# Reading the interface of a minibinder for a Klebsiella DeoR regulator

The starting design is a 69-residue minibinder that lays two helices against a DeoR family transcriptional regulator from Klebsiella pneumoniae.

Target: MQSEEKQAIGALAASHIAKNSCIYLDAGTTTLALARAILDRNDLQVVTNDFEITQLLIDASQCGVIHTGGTLCRENRSCVGESAARTLRHLAIDTAFISASGWDSRGIFTPDENKVTVKETVSQVSARSILLCDSSKYNQVATFMALPLTRFTTIITDRHLSDAAASHIARHACEVLRAG

Starting design: MTEQERRQAMAARIRQVIAEHKAQVDEERRILEDNGNPSDDEVEILAELEAGFVRSVANLLARIAELEA

This is the structural model for those sequences.
């Protein structure tokens, strides 16, 4: 179920995609909202580990699509693990759009260790990384920290993130944009 | 490692994550309380951190319950 917050985040993120670029879309419903916002583009190469994003882009877009493959994460309908990471290491990505299960001023978190490898690898092979994560996940931690916030040039979240939180993150990590 | 041992190890790891998060929140609270003149933003940041801690712990405890069921 998409939300107004995820739609707004997706729309703002779409404005950060340069012409003729290669982008990574991480698995997740927020990044799926970005995928919905770029369906009219015919100039993109999209890399993703997500099956729902892949199906959407096949059915409704002219984008080039590379699916990473890898070990199936059935509950997230995506692929993870070293095989997915190996595919990413052979690519040069202009902008990675990365999602998270939780985030705070230190970094992003996931309950699944196999997702850490993919997120780390895509950050390493991308010219820049942008976090797409709604504010309801702010100050939520999970078992594994995947990336520090300093790995992102920009965080795109929604309008419910407080002014105090946005200023705090901007002072210590990176630019915060609040969509909507 | 048996499935039971794997579940027990994950539950122990989650308990450690809860303890570490609580220690972080307690330290931030101590810092604010030692500040004789905290700003409204500093107070709000602590309140938001504490609310996030409550939500995270609830989720992590639920996962422990599933692992130990």
């Amino acid at each position: 179920m998409q939300s107004e917050e995820k739609q707004a985040i997706g729309a703002l993120a779409a404005s950060h995609i340069a012409k003729n670029s290669c982008i990574y879309l991480d698995a997740g419903t927020t990044t799926l909202a970005l995928a919905r916002a770029i369906l009219d583009r015919n100039d993109l190469q999209v890399v993703t580990n997500d099956f729902e994003i892949t199906q959407l882009l096949i059915d409704a877009s002219q984008c080039g699509v590379i699916h990473t493959g890898g070990t199936l994460c059935r509950e997230n309908r995506s692929c993870v693990g070293e095989s997915a990471a190996r595919t990413l290491r052979h690519l040069a990505i202009d902008t990675a759009f990365i999602s998270a299960s939780g985030w705070d001023s230190r970094g992003i978190f996931t309950p699944d260790e196999n997702k850490v490898t993919v997120k780390e690898t895509v950050s390493q092979v991308s010219a820049r990384s942008i976090l797409l994560c709604d504010s309801s996940k702010y100050n939520q931690v999970a078992t594994f920290m995947a990336l520090p916030l300093t790995r992102f040039t920009t965080i795109i979240t929604d309008r419910h993130l407080s002014d105090a939180a946005a200023s705090h993150i901007a002072r210590h990590a990176c630019e915060v944009l609040r969509a909507g | 490692m048996t499935e039971q041992e794997r579940r027990q190890a994950m539950a122990a790891r989650i308990r450690q994550v809860i303890a570490e998060h609580k220690a972080q929140v307690d330290e931030e609270r101590r810092i604010l309380e030692d500040n004789g003149n905290p700003s409204d933003d500093e107070v709000e940041i602590l309140a938001e951190l504490e609310a996030g801690f409550v939500r995270s712990v609830a989720n992590l405890l639920a996962r422990i319950a599933e692992l130990e069921a």

All structures and binding effects here come from computation rather than measurement.

On binder helix 1, R13 rests against target T143 and F144, V17 against T143, and H21 against V141, while Q24 hydrogen-bonds to target R106. On helix 2, D41 and I45 meet a target helix at A164, with I45 also reaching H168. Binder E48 hydrogen-bonds to target N139 and S162, and binder R55 and S56 bond to the backbone of a target loop at Y138 and V141, respectively.

## 1. G52→Q

Binder G52, on helix 2, grazes target N139 and Q140. According to the prediction, G52→Q makes the binder worse at holding the target. No reliable pose emerges, though a plausible inference is that glutamine needs more room than this loop leaves. The starting design remains the running best.

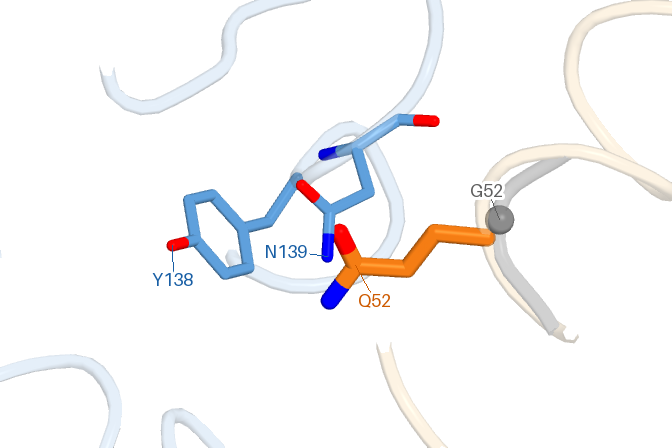
G52→Q is overlaid on the earlier design's pose near target Y138 and N139, with the old residue gray, the new side chain orange and target residues blue. Here and below, any dashes link polar atoms that lie close in one sampled model; the text goes by what most predictions agree on, which may be fewer bonds.

## 2. D41→S

Binder D41, early in helix 2, leans on target A164. Against the running best, D41→S likely loses on binding. The variant cannot be placed with confidence; serine may be too small to maintain the contact. D41 stays.

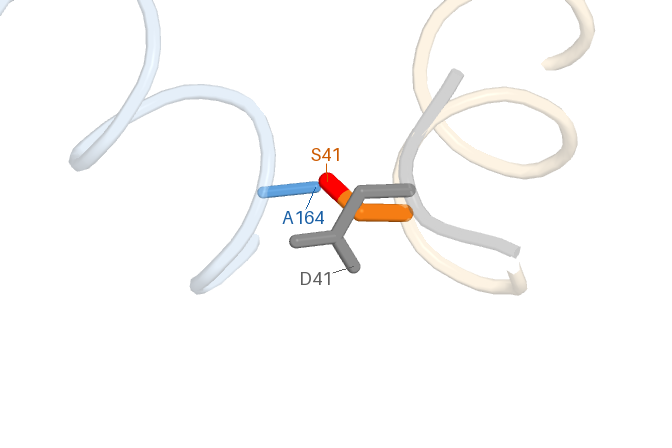
D41→S is shown beside target A164.

## 3. H21→Y

Binder H21, on helix 1, lies against target V141. The predicted verdict is that H21→Y makes the binder bind far better. Y21 keeps the valine contact, and binder S56 now also presses against V141. A larger, less polar ring probably covers this hydrophobic side chain more fully. This design becomes the running best.

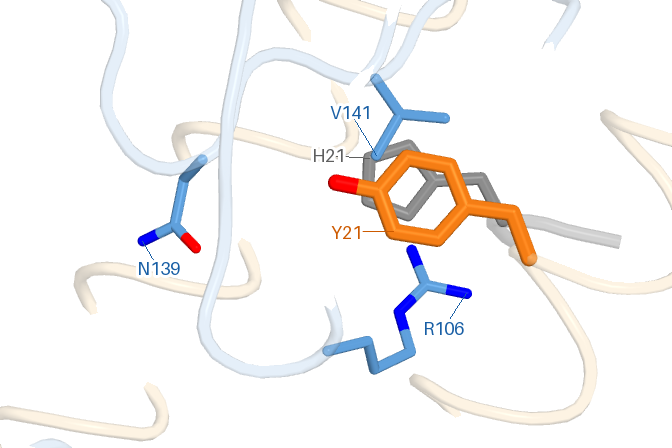
H21→Y is shown with target R106, N139 and V141.

## 4. E48→D/R55→L

On helix 2, binder E48 hydrogen-bonds to target S162 and, through its own backbone, to N139; binder R55 bonds to the backbone of target Y138. The prediction has E48→D/R55→L holding the target less well. D48 retains only the N139 bond, and L55 merely brushes target Q140. Aspartate seems too short for S162, and leucine's side chain cannot donate a hydrogen bond, so either could contribute. Neither is kept.

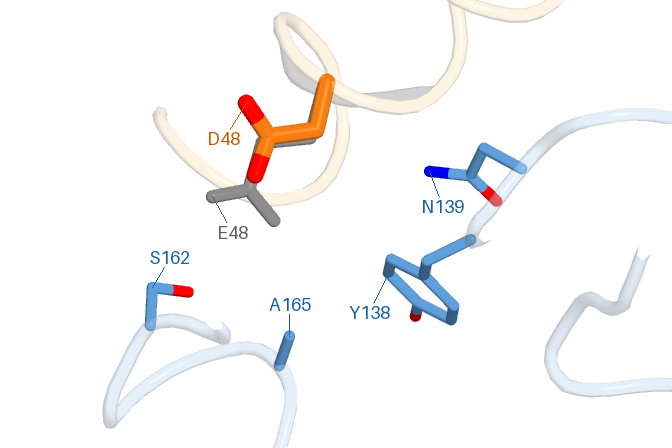
E48→D is shown with target Y138, N139, S162 and A165.

## 5. V17→I/Y21→Q

In the running best, binder V17 skims target V141, A142 and T143, and Y21, a turn along helix 1, covers V141. The pair V17→I/Y21→Q likely loses on binding by a wide margin. There is no dependable pose to interpret. Losing the ring is a reasonable suspect, but isoleucine's extra bulk is not tested separately. Both substitutions are dropped.

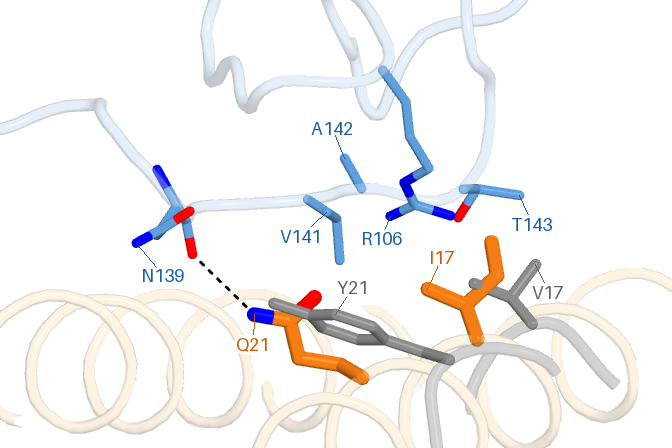
V17→I/Y21→Q is shown with target R106, N139, V141, A142 and T143.

## 6. Q4→E

Binder Q4, near the beginning of helix 1, has no lasting contact with the target. With Q4→E, the binder is expected to bind about as before. Glutamate finds no steady partner either, which probably explains why the added charge matters little. Q4 is retained.

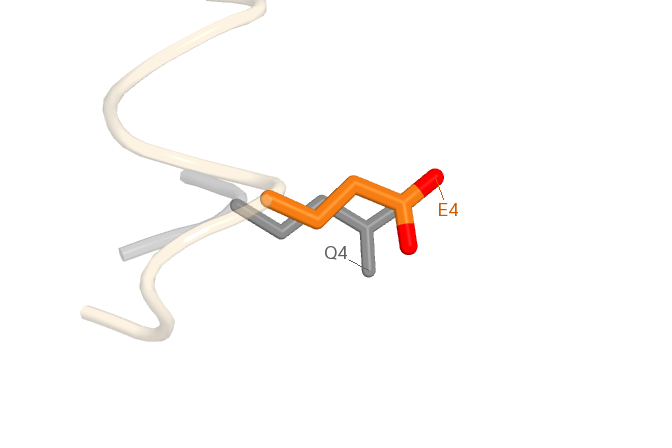
Q4→E is shown with no target residue near enough to draw.

## 7. R13→A/L49→I

Binder R13, on helix 1, lies against target F144, while L49, on helix 2, grazes target N139. According to the prediction, R13→A/L49→I weakens the binder's hold. A13 has no steady target contact, whereas I49 still grazes N139. Lost packing against the phenylalanine is the likelier cause, although the pair cannot establish that. The running best stands.

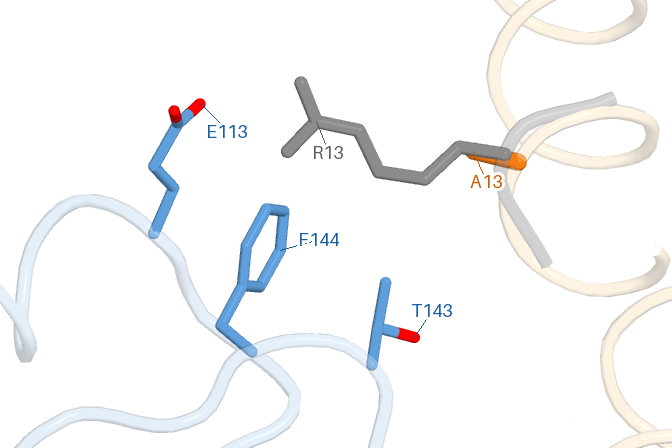
R13→A is shown with target E113, T143 and F144.

## 8. Y21→D

Binder Y21 sets its ring against target V141. Against the running best, Y21→D likely loses on binding. D21 still touches V141 and forms a salt bridge with target R106, but binder L60 loses its contact with target A142. The new charge pair apparently cannot repay the loss of a broad aromatic surface. Tyrosine stays.

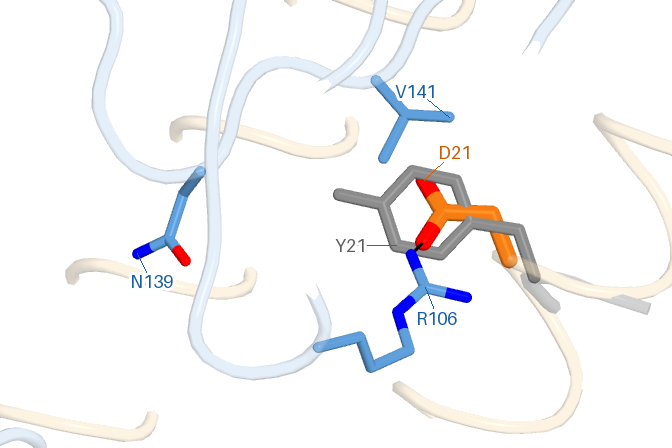
Y21→D is shown with target R106, N139 and V141.

## 9. F53→L

Binder F53, on helix 2, makes only glancing contact with target N139. F53→L leaves modelled binding about the same. Leucine makes no consistent target contact, suggesting that the original touch contributes little. The running best keeps F53.

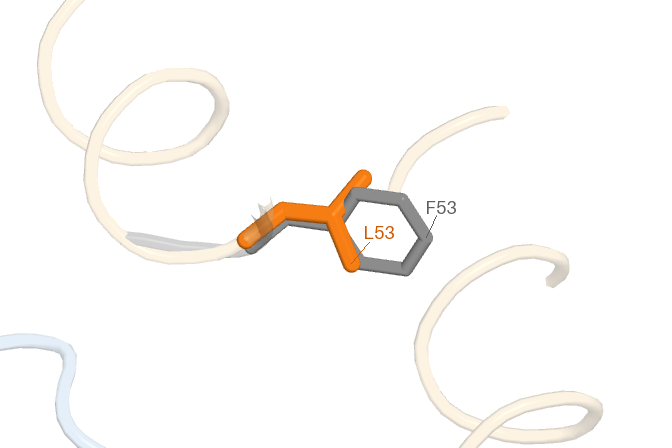
F53→L is shown with no target residue in drawing range.

## 10. M10→H

Binder M10, on helix 1, nestles against F144 on a target strand. The prediction is that M10→H makes the binder far worse at holding the target. No trustworthy pose is available to explain this. Flexible, nonpolar methionine may fit the phenyl ring in a way that rigid, polar histidine cannot. M10 stays.

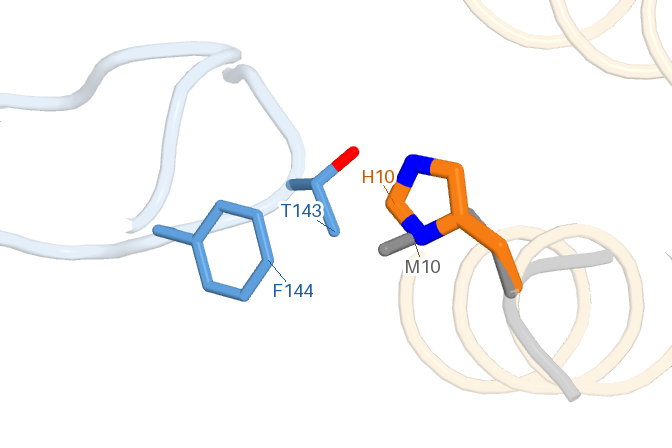
M10→H is shown with target T143 and F144.

## 11. Y21→H/R55→I

Binder Y21 covers target V141, and binder R55 bonds to the backbone of target Y138. Against the running best, Y21→H/R55→I likely loses on binding. H21 still meets V141, but binder S56 no longer packs there, and I55 rests on target Q140 without the Y138 bond. Design 3 already favors tyrosine over histidine, so that reversal probably contributes; the share of R55→I is unresolved. Neither is carried forward.

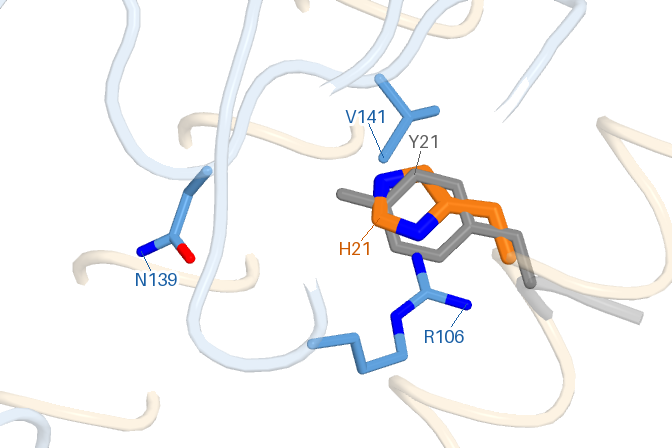
Y21→H is shown with target R106, N139 and V141.

## 12. Q24→Y

Binder Q24, on helix 1, lies along target R106 and hydrogen-bonds to it. Q24→Y is computed to make the binder bind far better. Y24 stays against R106 and now hydrogen-bonds to target S105 instead. Tyrosine probably suits this loop by offering both a flat surface for arginine and a hydroxyl for bonding. This design, carrying Y21 and Y24, becomes the running best.

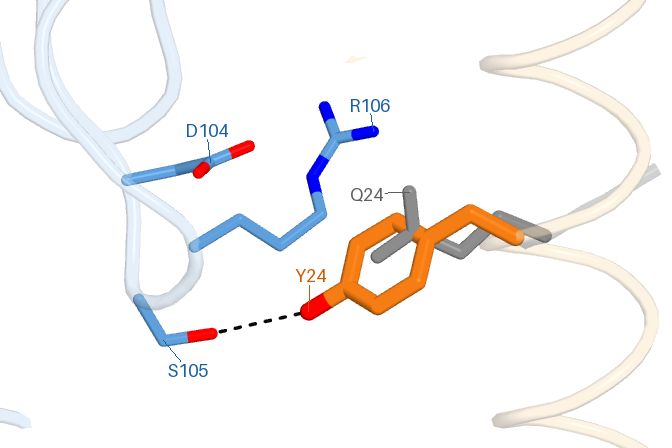
Q24→Y is shown with target D104, S105 and R106.

## 13. D41→E

Binder D41 sits against A164 on the target helix. According to the prediction, D41→E makes the binder no better or worse at holding the target. E41 keeps that contact and adds a salt bridge to target R171. The cost of shedding water and ordering long side chains may offset the attraction. D41 is retained.

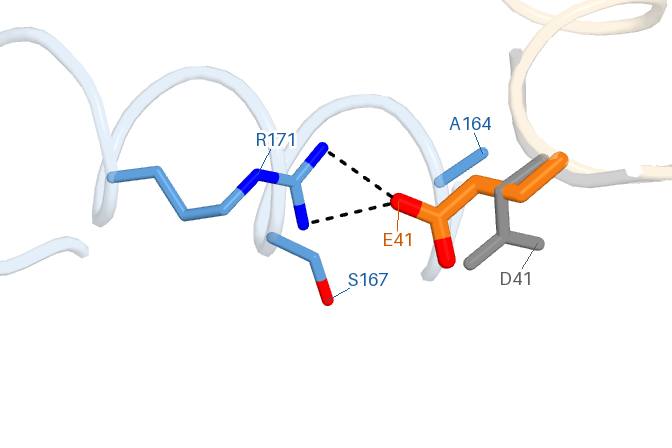
D41→E is shown with target A164, S167 and R171.

## 14. V17→T/E44→I

Binder V17, on helix 1, contacts target T143, and E44, on helix 2, contacts target A164. Against the running best, V17→T/E44→I likely wins on binding. T17 keeps its packing and adds a hydrogen bond to the T143 backbone, binder I14 gains contact with T143, and I44 rests on A164. Threonine supplies a hydroxyl in a valine-like shape, while isoleucine gives alanine a nonpolar neighbor. Either could explain the gain, and both enter the running best.

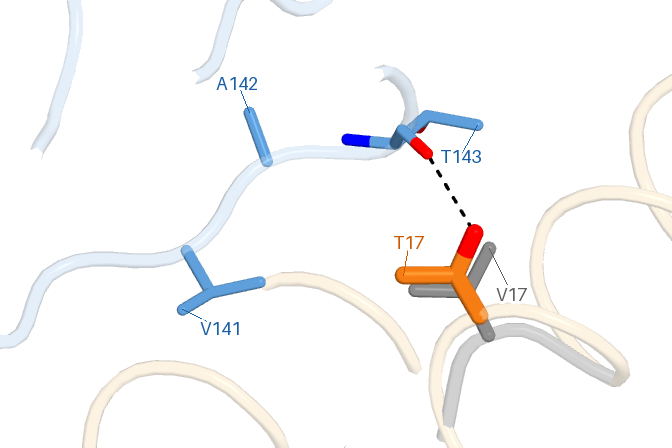
V17→T is shown with target V141, A142 and T143.

## 15. I45→W/S56→Y

On helix 2, binder I45 meets target A164 and H168, while S56 touches target V141 and bonds to its backbone. The predicted verdict on I45→W/S56→Y is far worse binding. W45 keeps its neighbors and hydrogen-bonds to target Y138, but Y56 trades V141 for Q140. Binder Y24 also loses its bond to target S105, and binder L60 leaves target A142. One or both large rings may shift the whole binder. Neither is kept.

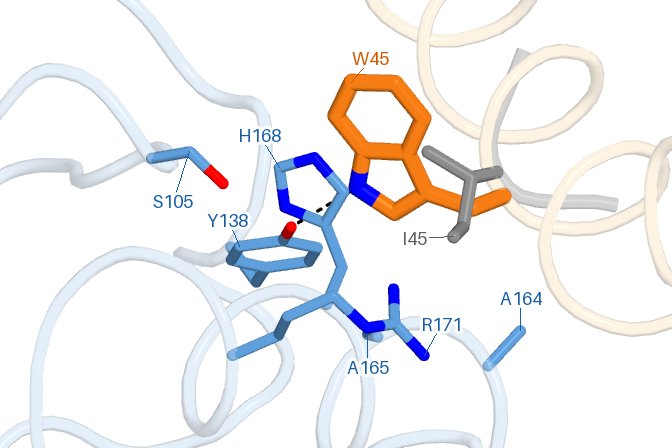
I45→W is shown with target S105, Y138, A164, A165, H168 and R171.

## 16. R13→Y/G52→N

Binder R13 rests on target F144, and binder G52 just brushes target N139. According to the prediction, R13→Y/G52→N greatly weakens the binder's hold. Y13 meets target T143 and F144, N52 presses on N139, and binder I45 gains target A165. However, binder I44 leaves A164, and E48 loses its bonds to N139 and S162. Crowding at position 52 would fit design 1, though Y13 may share responsibility. The running best stands.

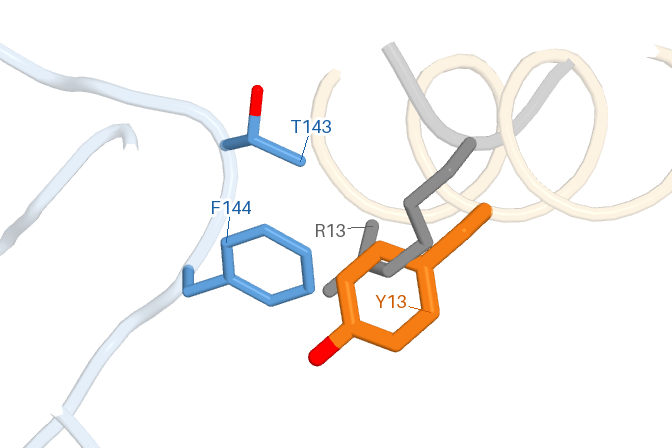
R13→Y is shown with target T143 and F144.

## 17. I45→A

Binder I45 lies against target A164 and H168. Against the running best, I45→A likely ties on binding. Alanine reaches the same residues, suggesting that the part of the side chain nearest the backbone supplies the useful contact. I45 is retained.

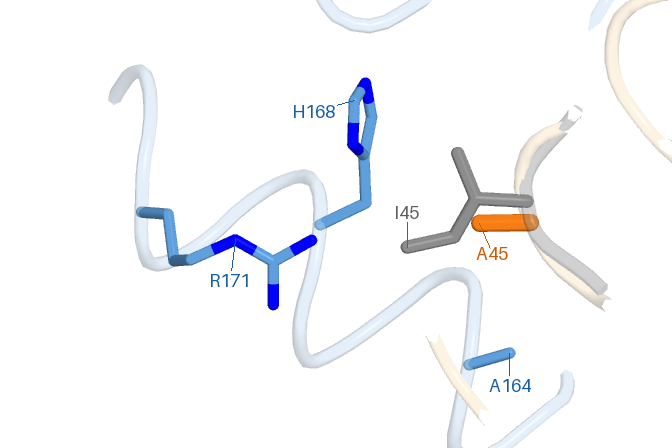
I45→A is shown with target A164, H168 and R171.

## 18. D41→I

Binder D41 still leans on target A164. With D41→I, the binder is predicted to bind about the same. Isoleucine preserves the contact, so negative charge seems unnecessary. Modest bulk may be what aspartate, glutamate and isoleucine offer over serine, although serine is tested only in the starting design. D41 stays.

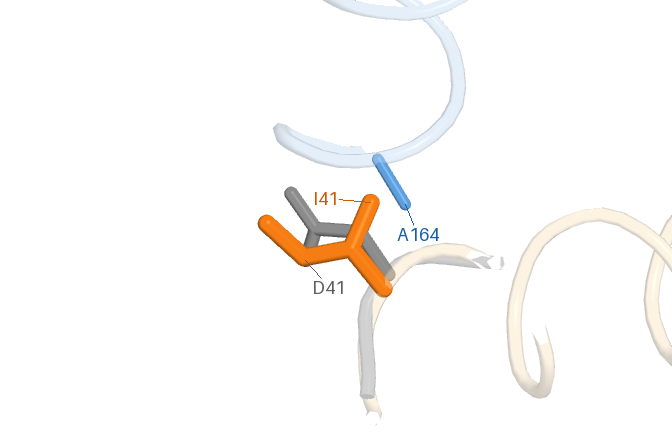
D41→I is shown beside target A164.

## What this target wants from a binder

The best overall is design 14, which carries V17→T/H21→Y/Q24→Y/E44→I. Its modelled interface is confident, and it is predicted to bind far better than the start.

Final design: MTEQERRQAMAARIRQTIAEYKAYVDEERRILEDNGNPSDDEVIILAELEAGFVRSVANLLARIAELEA

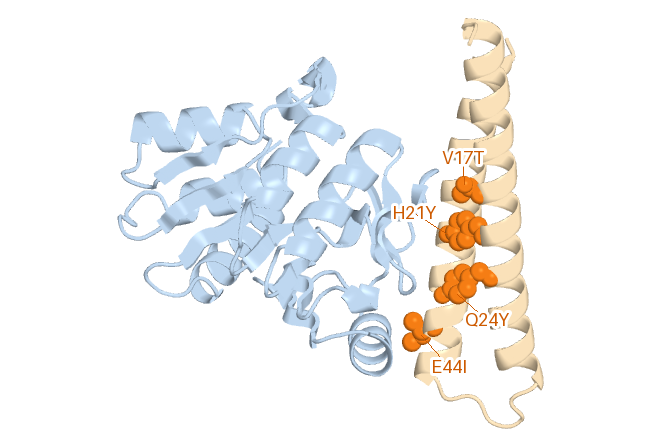
The final complex has the target in pale blue and the binder in pale orange, with side chains that differ from the start as orange spheres.

On binder helix 1, the predictions most clearly favor tyrosine at 21 against target V141, and tyrosine at 24 against target S105 and R106. At target F144 they prefer methionine to histidine at binder position 10, and probably a long side chain at 13. Threonine at 17, bonding to the target T143 backbone, is favored together with isoleucine at 44, against target A164.

On binder helix 2, the predictions favor glycine at 52. They also support keeping E48 within reach of target S162, a small hydrogen-bonding residue at 56, and perhaps R55, though that evidence comes from paired substitutions. Position 41 accepts acidic or nonpolar side chains of moderate size, and positions 4, 45 and 53 tolerate glutamate, alanine and leucine, respectively.

The predictions argue against removing the ring at 21, shrinking 41 to serine, or adding bulk where helix 2 approaches the target loop. An extra salt bridge or hydrogen bond does not ensure better predicted binding: the favored designs add contacts while preserving the packing already in place.